# A nanobody against a bacterial antibiotic biosynthesis monooxygenase

We began with a nanobody of 125 residues, modelled with its three CDR loops and part of its framework against a bacterial antibiotic biosynthesis monooxygenase. Binding was never measured, and every structure and outcome here came from a prediction.

Target sequence: MPVVRISKGRFDIANASDAERLLLESERALRSALTALPGLLHYYVGIDRVHGALTNVSVWASLEDAHRMDTLPQMLAQRPILEAAGISFEPITNHETLWTITP

Starting nanobody: QVQLVESGGGSVQAGGSLRLSCAASGYTSNIYFMGWFRQAPGKEREGVAALVTDSGSTYYADSVKGRFTVSLDNAKNTVYLQMNSLKPEDTALYYCAAIDRRREDSSSYREFVYWGQGTQVTVSA

This is the structural model for those sequences.
Amino acid sequence: MPVVRISKGRFDIANASDAERLLLESERALRSALTALPGLLHYYVGIDRVHGALTNVSVWASLEDAHRMDTLPQMLAQRPILEAAGISFEPITNHETLWTITP
Amino acid sequence: QVQLVESGGGSVQAGGSLRLSCAASGYTSNIYFMGWFRQAPGKEREGVAALVTDSGSTYYADSVKGRFTVSLDNAKNTVYLQMNSLKPEDTALYYCAAIDRRREDSSSYREFVYWGQGTQVTVSA
Repeated sequence: MPVVRISKGRFDIANASDAERLLLESERALRSALTALPGLLHYYVGIDRVHGALTNVSVWASLEDAHRMDTLPQMLAQRPILEAAGISFEPITNHETLWTITP
Repeated sequence: QVQLVESGGGSVQAGGSLRLSCAASGYTSNIYFMGWFRQAPGKEREGVAALVTDSGSTYYADSVKGRFTVSLDNAKNTVYLQMNSLKPEDTALYYCAAIDRRREDSSSYREFVYWGQGTQVTVSA
């Protein structure tokens, strides 16, 4: 069963344009490194401008695969940039999948 | 708390070298990542070079690979940036940052970021 990894950030909605721009720019730093990780199934970076939230939600073949994110220096280099722009992050969590639907 | 103090900035001619230092003090035992970021006027702050303190795994921006080297002295909790073959486009305020990682309960963890005040690097043509 896959594992879902979630990182969620909060920001002042007045800064939503800056948060979005930084998230879009992070793709250039991350795409090659992420696609090289074994076991990556899906990867979503999203934003809720109305409520001041952003998410990094990823789906992995195993918990071991998801934990490779924890040591990825390209990802760690993004964290200080986002926090300097005023984004506060909740704890990172990994979730065992209980059931799925593929329509 | 963690305090970061940068030193070693200055002015050099293109092709020159500088060595930056960032000393960490305070509660440093949970620092997992240390590195260098820079911001030129009118530009976004960007990652330059960094390392994961346990494994020594490194990050380098493409624009500095082969010219800059990051290293860590664990005994002094000090990260260094050796900058060689400097170019005018390397002109920026250089910041040190550190990530303190603390495991929450279960399979979760939280990260806290600390910044230094920055040191200016100016490279003239």

We numbered each chain sequentially, without an antibody numbering scheme. Much of the binder lay along a helical stretch of the target. Binder Y32, F33, V52 and Y59 gathered around target P73, L76 and A77, while binder F37, A97, I99, V113 and W115 surrounded target P80.

CDR3 also reached target P91 and the strand after it, where binder Y109 met target I92. Salt bridges joined binder E111 to target R79 and binder E44 to target R21. Each variant was built on, and compared with, the best design so far, which we will call the template.

## D54R and R110F

The first variant combined D54R, at a CDR2 position without steady target contact, with R110F, at a CDR3 arginine that rested on target P91. It ranked worse. The binder took a different pose, in which neither new residue kept hold of the target. Either substitution could have been responsible, and neither was kept.

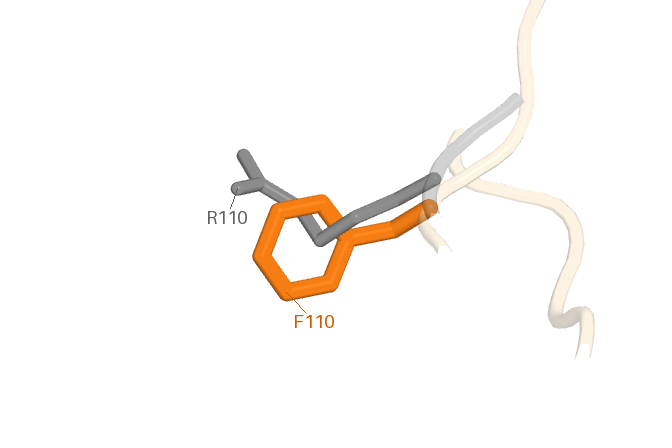
R110F with the old binder overlaid on the new pose and no target residue near enough to draw; close-ups show old side chains in gray, new ones in orange and target residues in blue. These views use one predicted model apiece and draw its polar contacts as dashes; a bond that most other predictions lack is treated as absent in the text.

## R110Y

Next, R110Y alone replaced that arginine beside target P91. The predicted effect was neutral, and the template stayed. The tyrosine still lay against P91, although binder E104 lost its contact there. This suggested that the position could do without a positive charge.

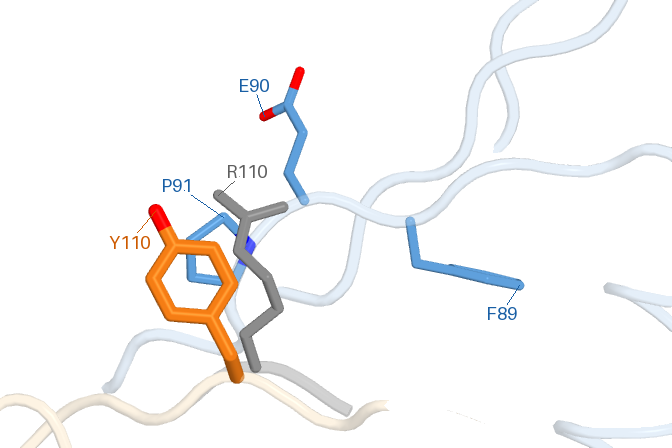
R110Y beside target F89, E90 and P91.

## D100E

D100E added one methylene group to a CDR3 aspartate that had no lasting contact with the target. This variant came out ahead in the prediction and became the template. The glutamate made no steady contact either, so the interface did not explain the gain. Perhaps the longer side chain suited the loop's own conformation.

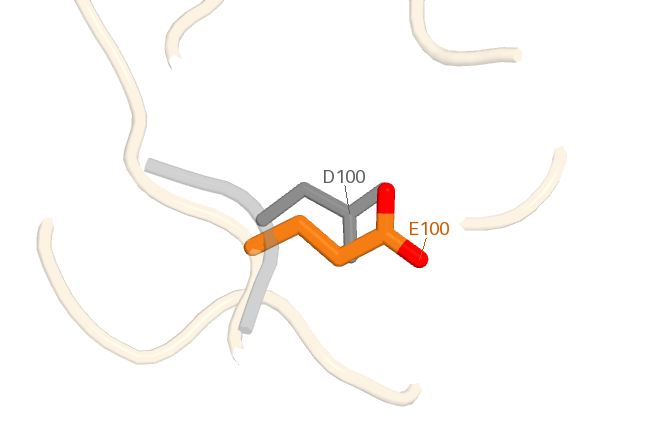
D100E, with no target residue near enough to draw.

## E111W

Binder E111, in CDR3, lay against target R79 and formed a salt bridge with it. E111W put a bulky, uncharged indole there. The predicted effect was strongly negative, and we kept the glutamate. The variant could not be placed on the target with confidence, so we had no new contacts to read. Losing the charge pair and crowding the site were both plausible causes.

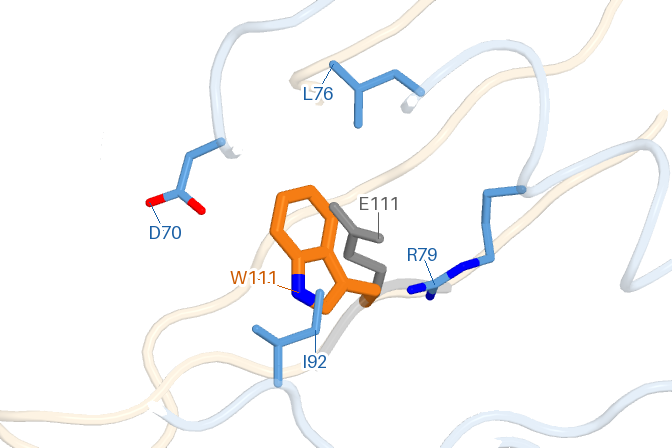
E111W overlaid on the template's pose, with target D70, L76, R79 and I92.

## S57I and R110N

Here two residues that sat on prolines changed together: S57I in CDR2, at target P73, and R110N in CDR3, at target P91. The pair came out behind and was dropped. Both new side chains kept their proline contacts, and binder E111 even gained a backbone hydrogen bond to target R79. The contacts gave no clear reason for the decline.

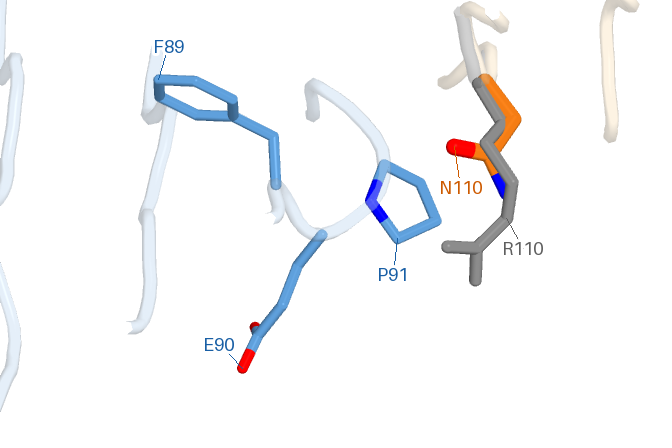
R110N near target F89, E90 and P91.

## R110M and E111Y

R110M and E111Y replaced neighbours in CDR3, the arginine on target P91 and the glutamate paired with target R79. This variant ranked far worse, leaving the template in place.

The methionine still touched P91. The tyrosine lay against target R79 and I92 and hydrogen bonded to target D70, whose backbone also gained a hydrogen bond from binder Y32. The salt bridge, however, was gone. Together with E111W, this suggested that aromatic contacts could not replace the charge pair, although R110M may have contributed.

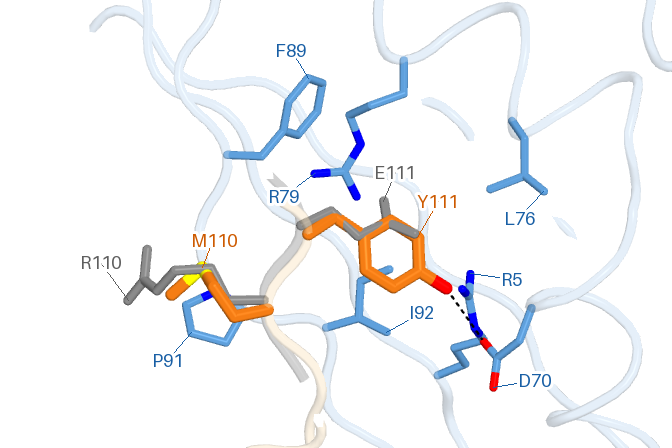
E111Y and R110M among target R5, D70, L76, R79, F89, P91 and I92.

## Y109L

Binder Y109, in CDR3, hydrogen bonded to target R5 and D70, nestled against D70 and I92, and paired its backbone with that of I92. With Y109L, the design came out behind the template and was set aside. The leucine held no steady contact, not even the backbone bond. The ring and hydroxyl had probably helped seat this part of the loop against the target's strand.

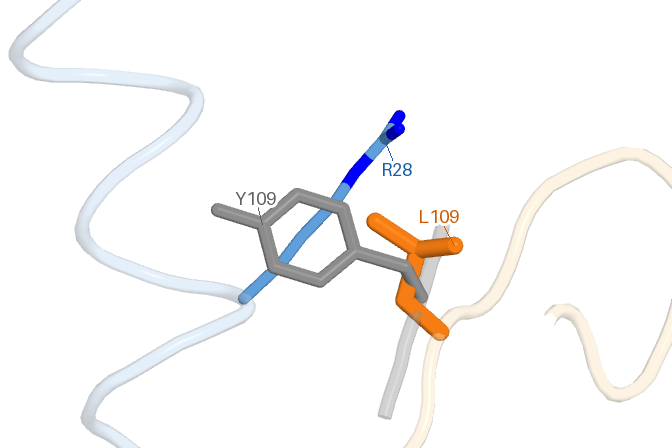
Y109L with the old binder overlaid on the new pose, showing target R28.

## Y32F

Y32F removed the hydroxyl from a CDR1 tyrosine that touched target T71 and L76. The ranking hardly moved, so the template was unchanged. Phenylalanine kept the L76 contact and lost T71, which implied that the hydroxyl and the T71 contact added little.

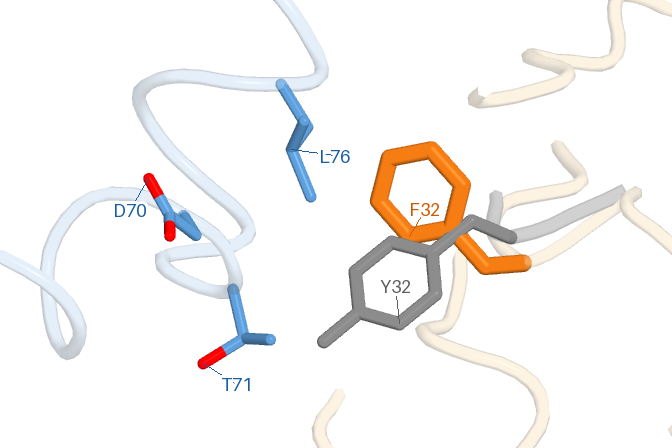
Y32F beside target D70, T71 and L76.

## F33A and Y109D

F33A removed the CDR1 ring that covered target L76 and A77, while Y109D replaced the tyrosine engaging target R5, D70 and I92. Their predicted effect was negative, and neither was carried forward. The pose shifted, with the alanine only grazing target A77 and the aspartate just brushing target R28. Two aromatic contacts had gone at once, so we could not divide the cost between them.

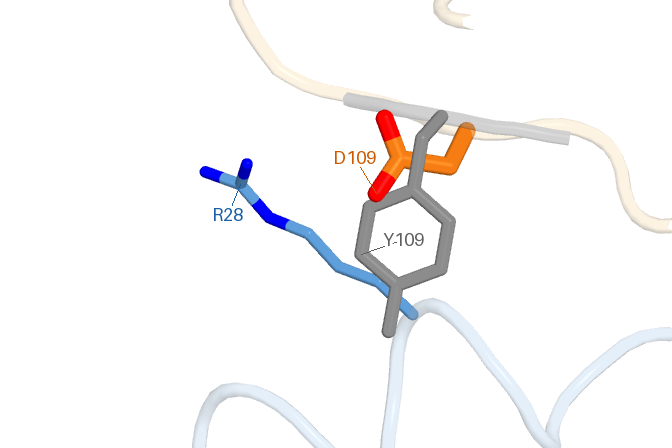
Y109D and target R28, with the old binder overlaid on the new pose.

## T58L and R110L

T58L changed a CDR2 threonine at the fringe of target P73, and R110L changed the arginine on target P91. The variant came out far behind in the prediction and was discarded. Each leucine made much the same contact as the residue before it. That left the large loss unexplained, and we could not assign it to either substitution.

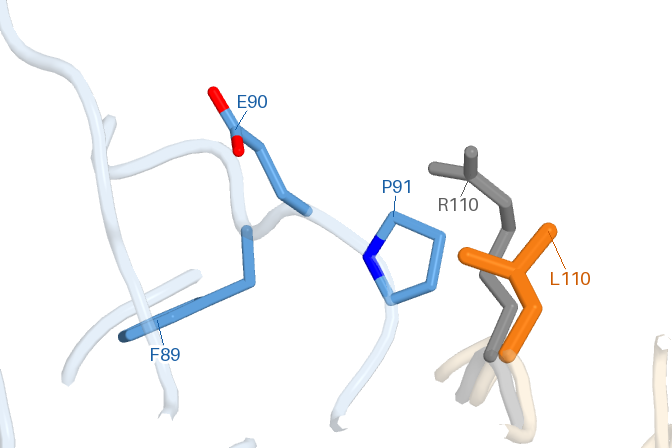
R110L next to target F89, E90 and P91.

## S107G and Y109L

Binder S107 shared a backbone hydrogen bond with target N94, just along the strand from where binder Y109 held target I92. Combining S107G with Y109L gave a design that ranked far worse, and the template stood.

The glycine had no steady contact, and the leucine only skimmed target D70, P91 and I92. Both backbone links to the strand were lost. Glycine can make such bonds, so its flexibility may have loosened a loop already missing its tyrosine, though S107G was never tried alone.

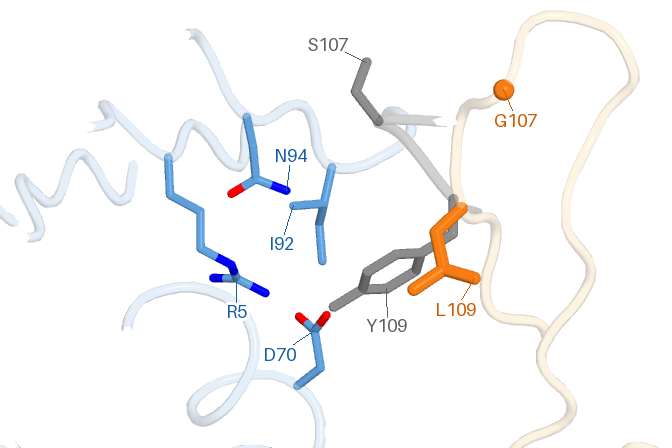
Y109L and S107G with target R5, D70, I92 and N94.

## Y109R

Y109R put a long, positive side chain in place of the tyrosine that met target R5, D70 and I92. The predicted effect was negative, so the tyrosine stayed. The pose shifted, and the arginine ended up near target R28, a like charge. Leucine, aspartate and arginine had now all failed to reproduce the original contacts, probably because none offered a ring tipped with a hydrogen bonding group.

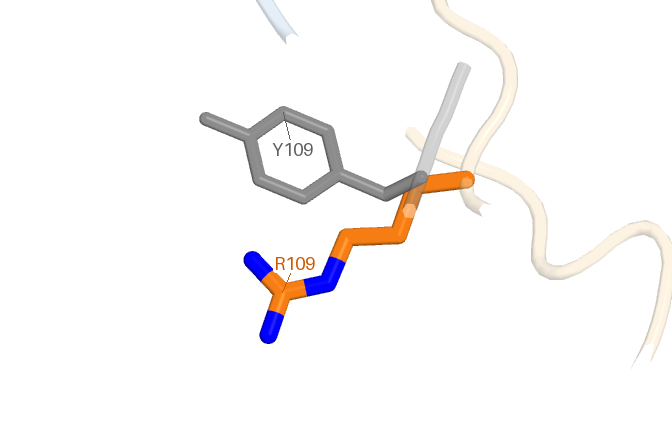
Y109R with the old binder overlaid on the new pose and no target residue near enough to draw.

## R103Y and D105S

R103Y and D105S removed two opposite charges from CDR3, at positions with no persistent target contact. The design ranked better, and both substitutions joined D100E in the template. Neither new residue engaged the target steadily. An effect on the loop's shape was possible, but the contacts showed neither why the pair helped nor which member mattered.

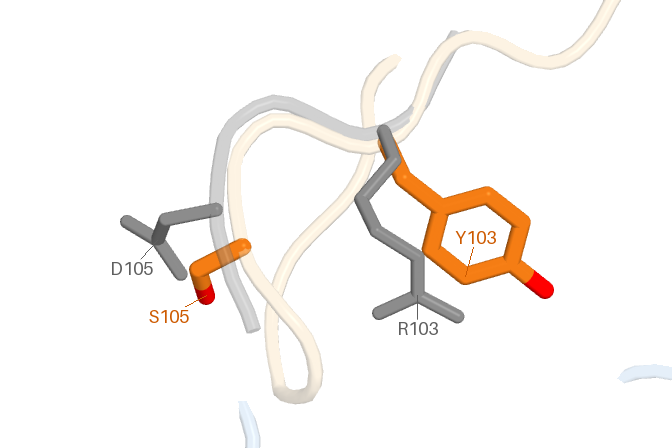
R103Y and D105S, with no target residue near enough to draw.

## S108Y

S108Y enlarged a CDR3 serine that rested against target T93. It came out level with the template and was not adopted. The tyrosine reached target P91 as well as T93, and binder S106 gained a backbone hydrogen bond to target H67, while binder E104 lost P91. These changes may have offset one another, or simply mattered little.

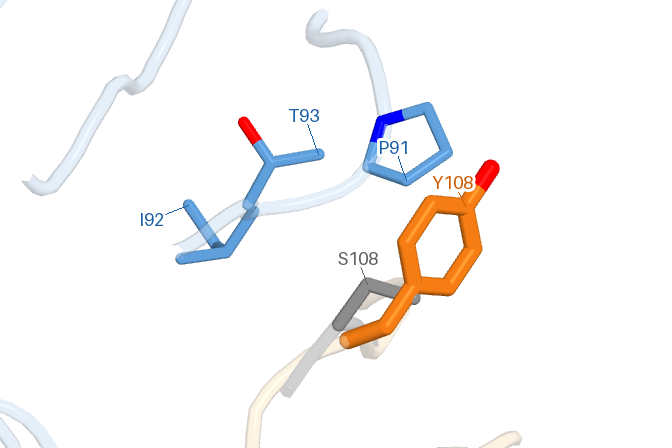
S108Y alongside target P91, I92 and T93.

## F112K

F112K exchanged a CDR3 phenylalanine, which had no steady partner on the target, for lysine. The predicted effect was positive, and this became the template. The lysine found no partner either, but its neighbour, binder V113, now also touched target R79. The benefit may have been indirect, through a small adjustment of the loop or a side chain better suited to water.

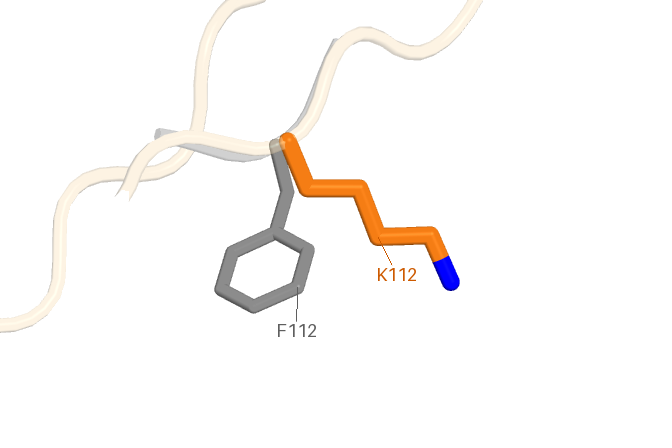
F112K, with no target residue near enough to draw.

## F33L

F33L kept a hydrophobic side chain where the CDR1 phenylalanine had spanned target L76 and A77. This variant came out behind and was not kept. Leucine touched L76 but no longer A77. As alanine had also lost contact here, the broad ring seemed the better fit for this face of the helix.

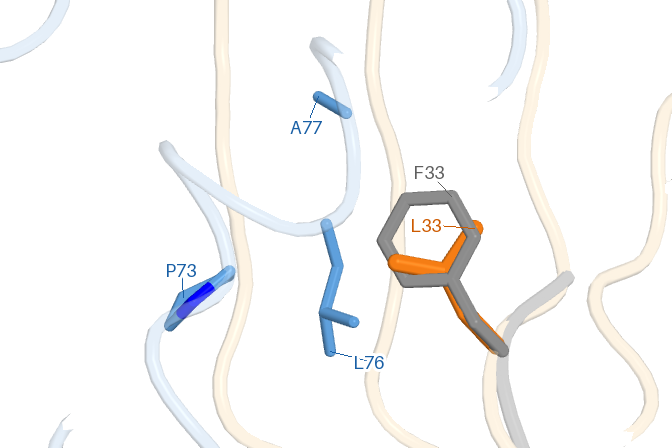
F33L facing target P73, L76 and A77.

## E104D

E104D shortened a CDR3 glutamate that leaned on target P91, while preserving its charge. It ranked about the same, and the template was retained. The aspartate made only glancing contact with P91, suggesting that this contact carried little weight.

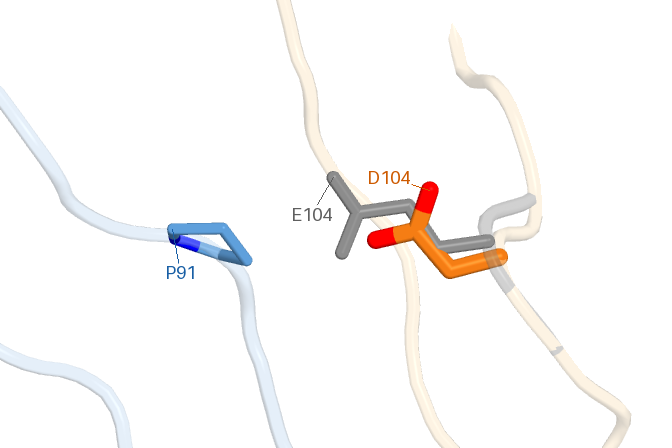
E104D near target P91.

## The design with D100E, R103Y, D105S and F112K

The best design carried these four substitutions and ranked far better than the start, with a confidently predicted interface. All four lay in CDR3, and none made steady contact with the target.

Final nanobody: QVQLVESGGGSVQAGGSLRLSCAASGYTSNIYFMGWFRQAPGKEREGVAALVTDSGSTYYADSVKGRFTVSLDNAKNTVYLQMNSLKPEDTALYYCAAIERRYESSSSYREKVYWGQGTQVTVSA

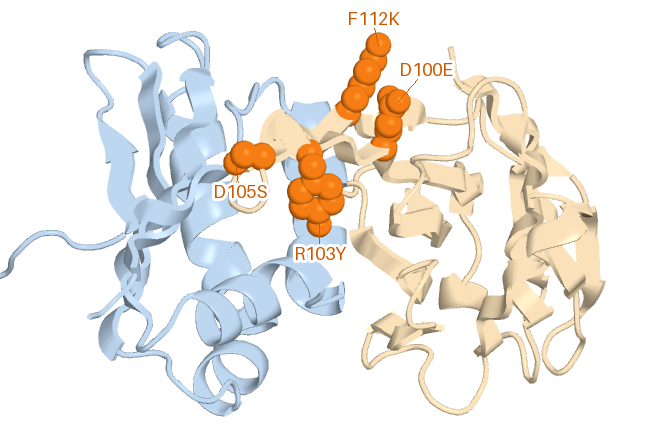
The whole final complex, with the target in pale blue, the binder in pale orange and the side chains of D100E, R103Y, D105S and F112K as orange spheres.

So what did this target want from a binder? Along its helix, the predictions favored broad hydrophobic cover, with phenylalanine at binder position 33 and either tyrosine or phenylalanine at 32. Binder F37, A97, I99, V113 and W115 still enclosed target P80, and binder V52 and Y59 covered target P73, though none of these was varied.

In CDR3, the predictions favored glutamate at 111 opposite target R79, and tyrosine at 109 to reach target R5, D70 and I92. The best design also kept the backbone bond from binder S107 to target N94. Binder position 110 tolerated tyrosine, while its other replacements appeared only in pairs that ranked worse.

The changes to avoid, by these predictions, were trading the salt bridge for an aromatic residue and removing the rings at binder positions 33 and 109. The predicted gains came from leaving those contacts intact and changing the CDR3 residues around them.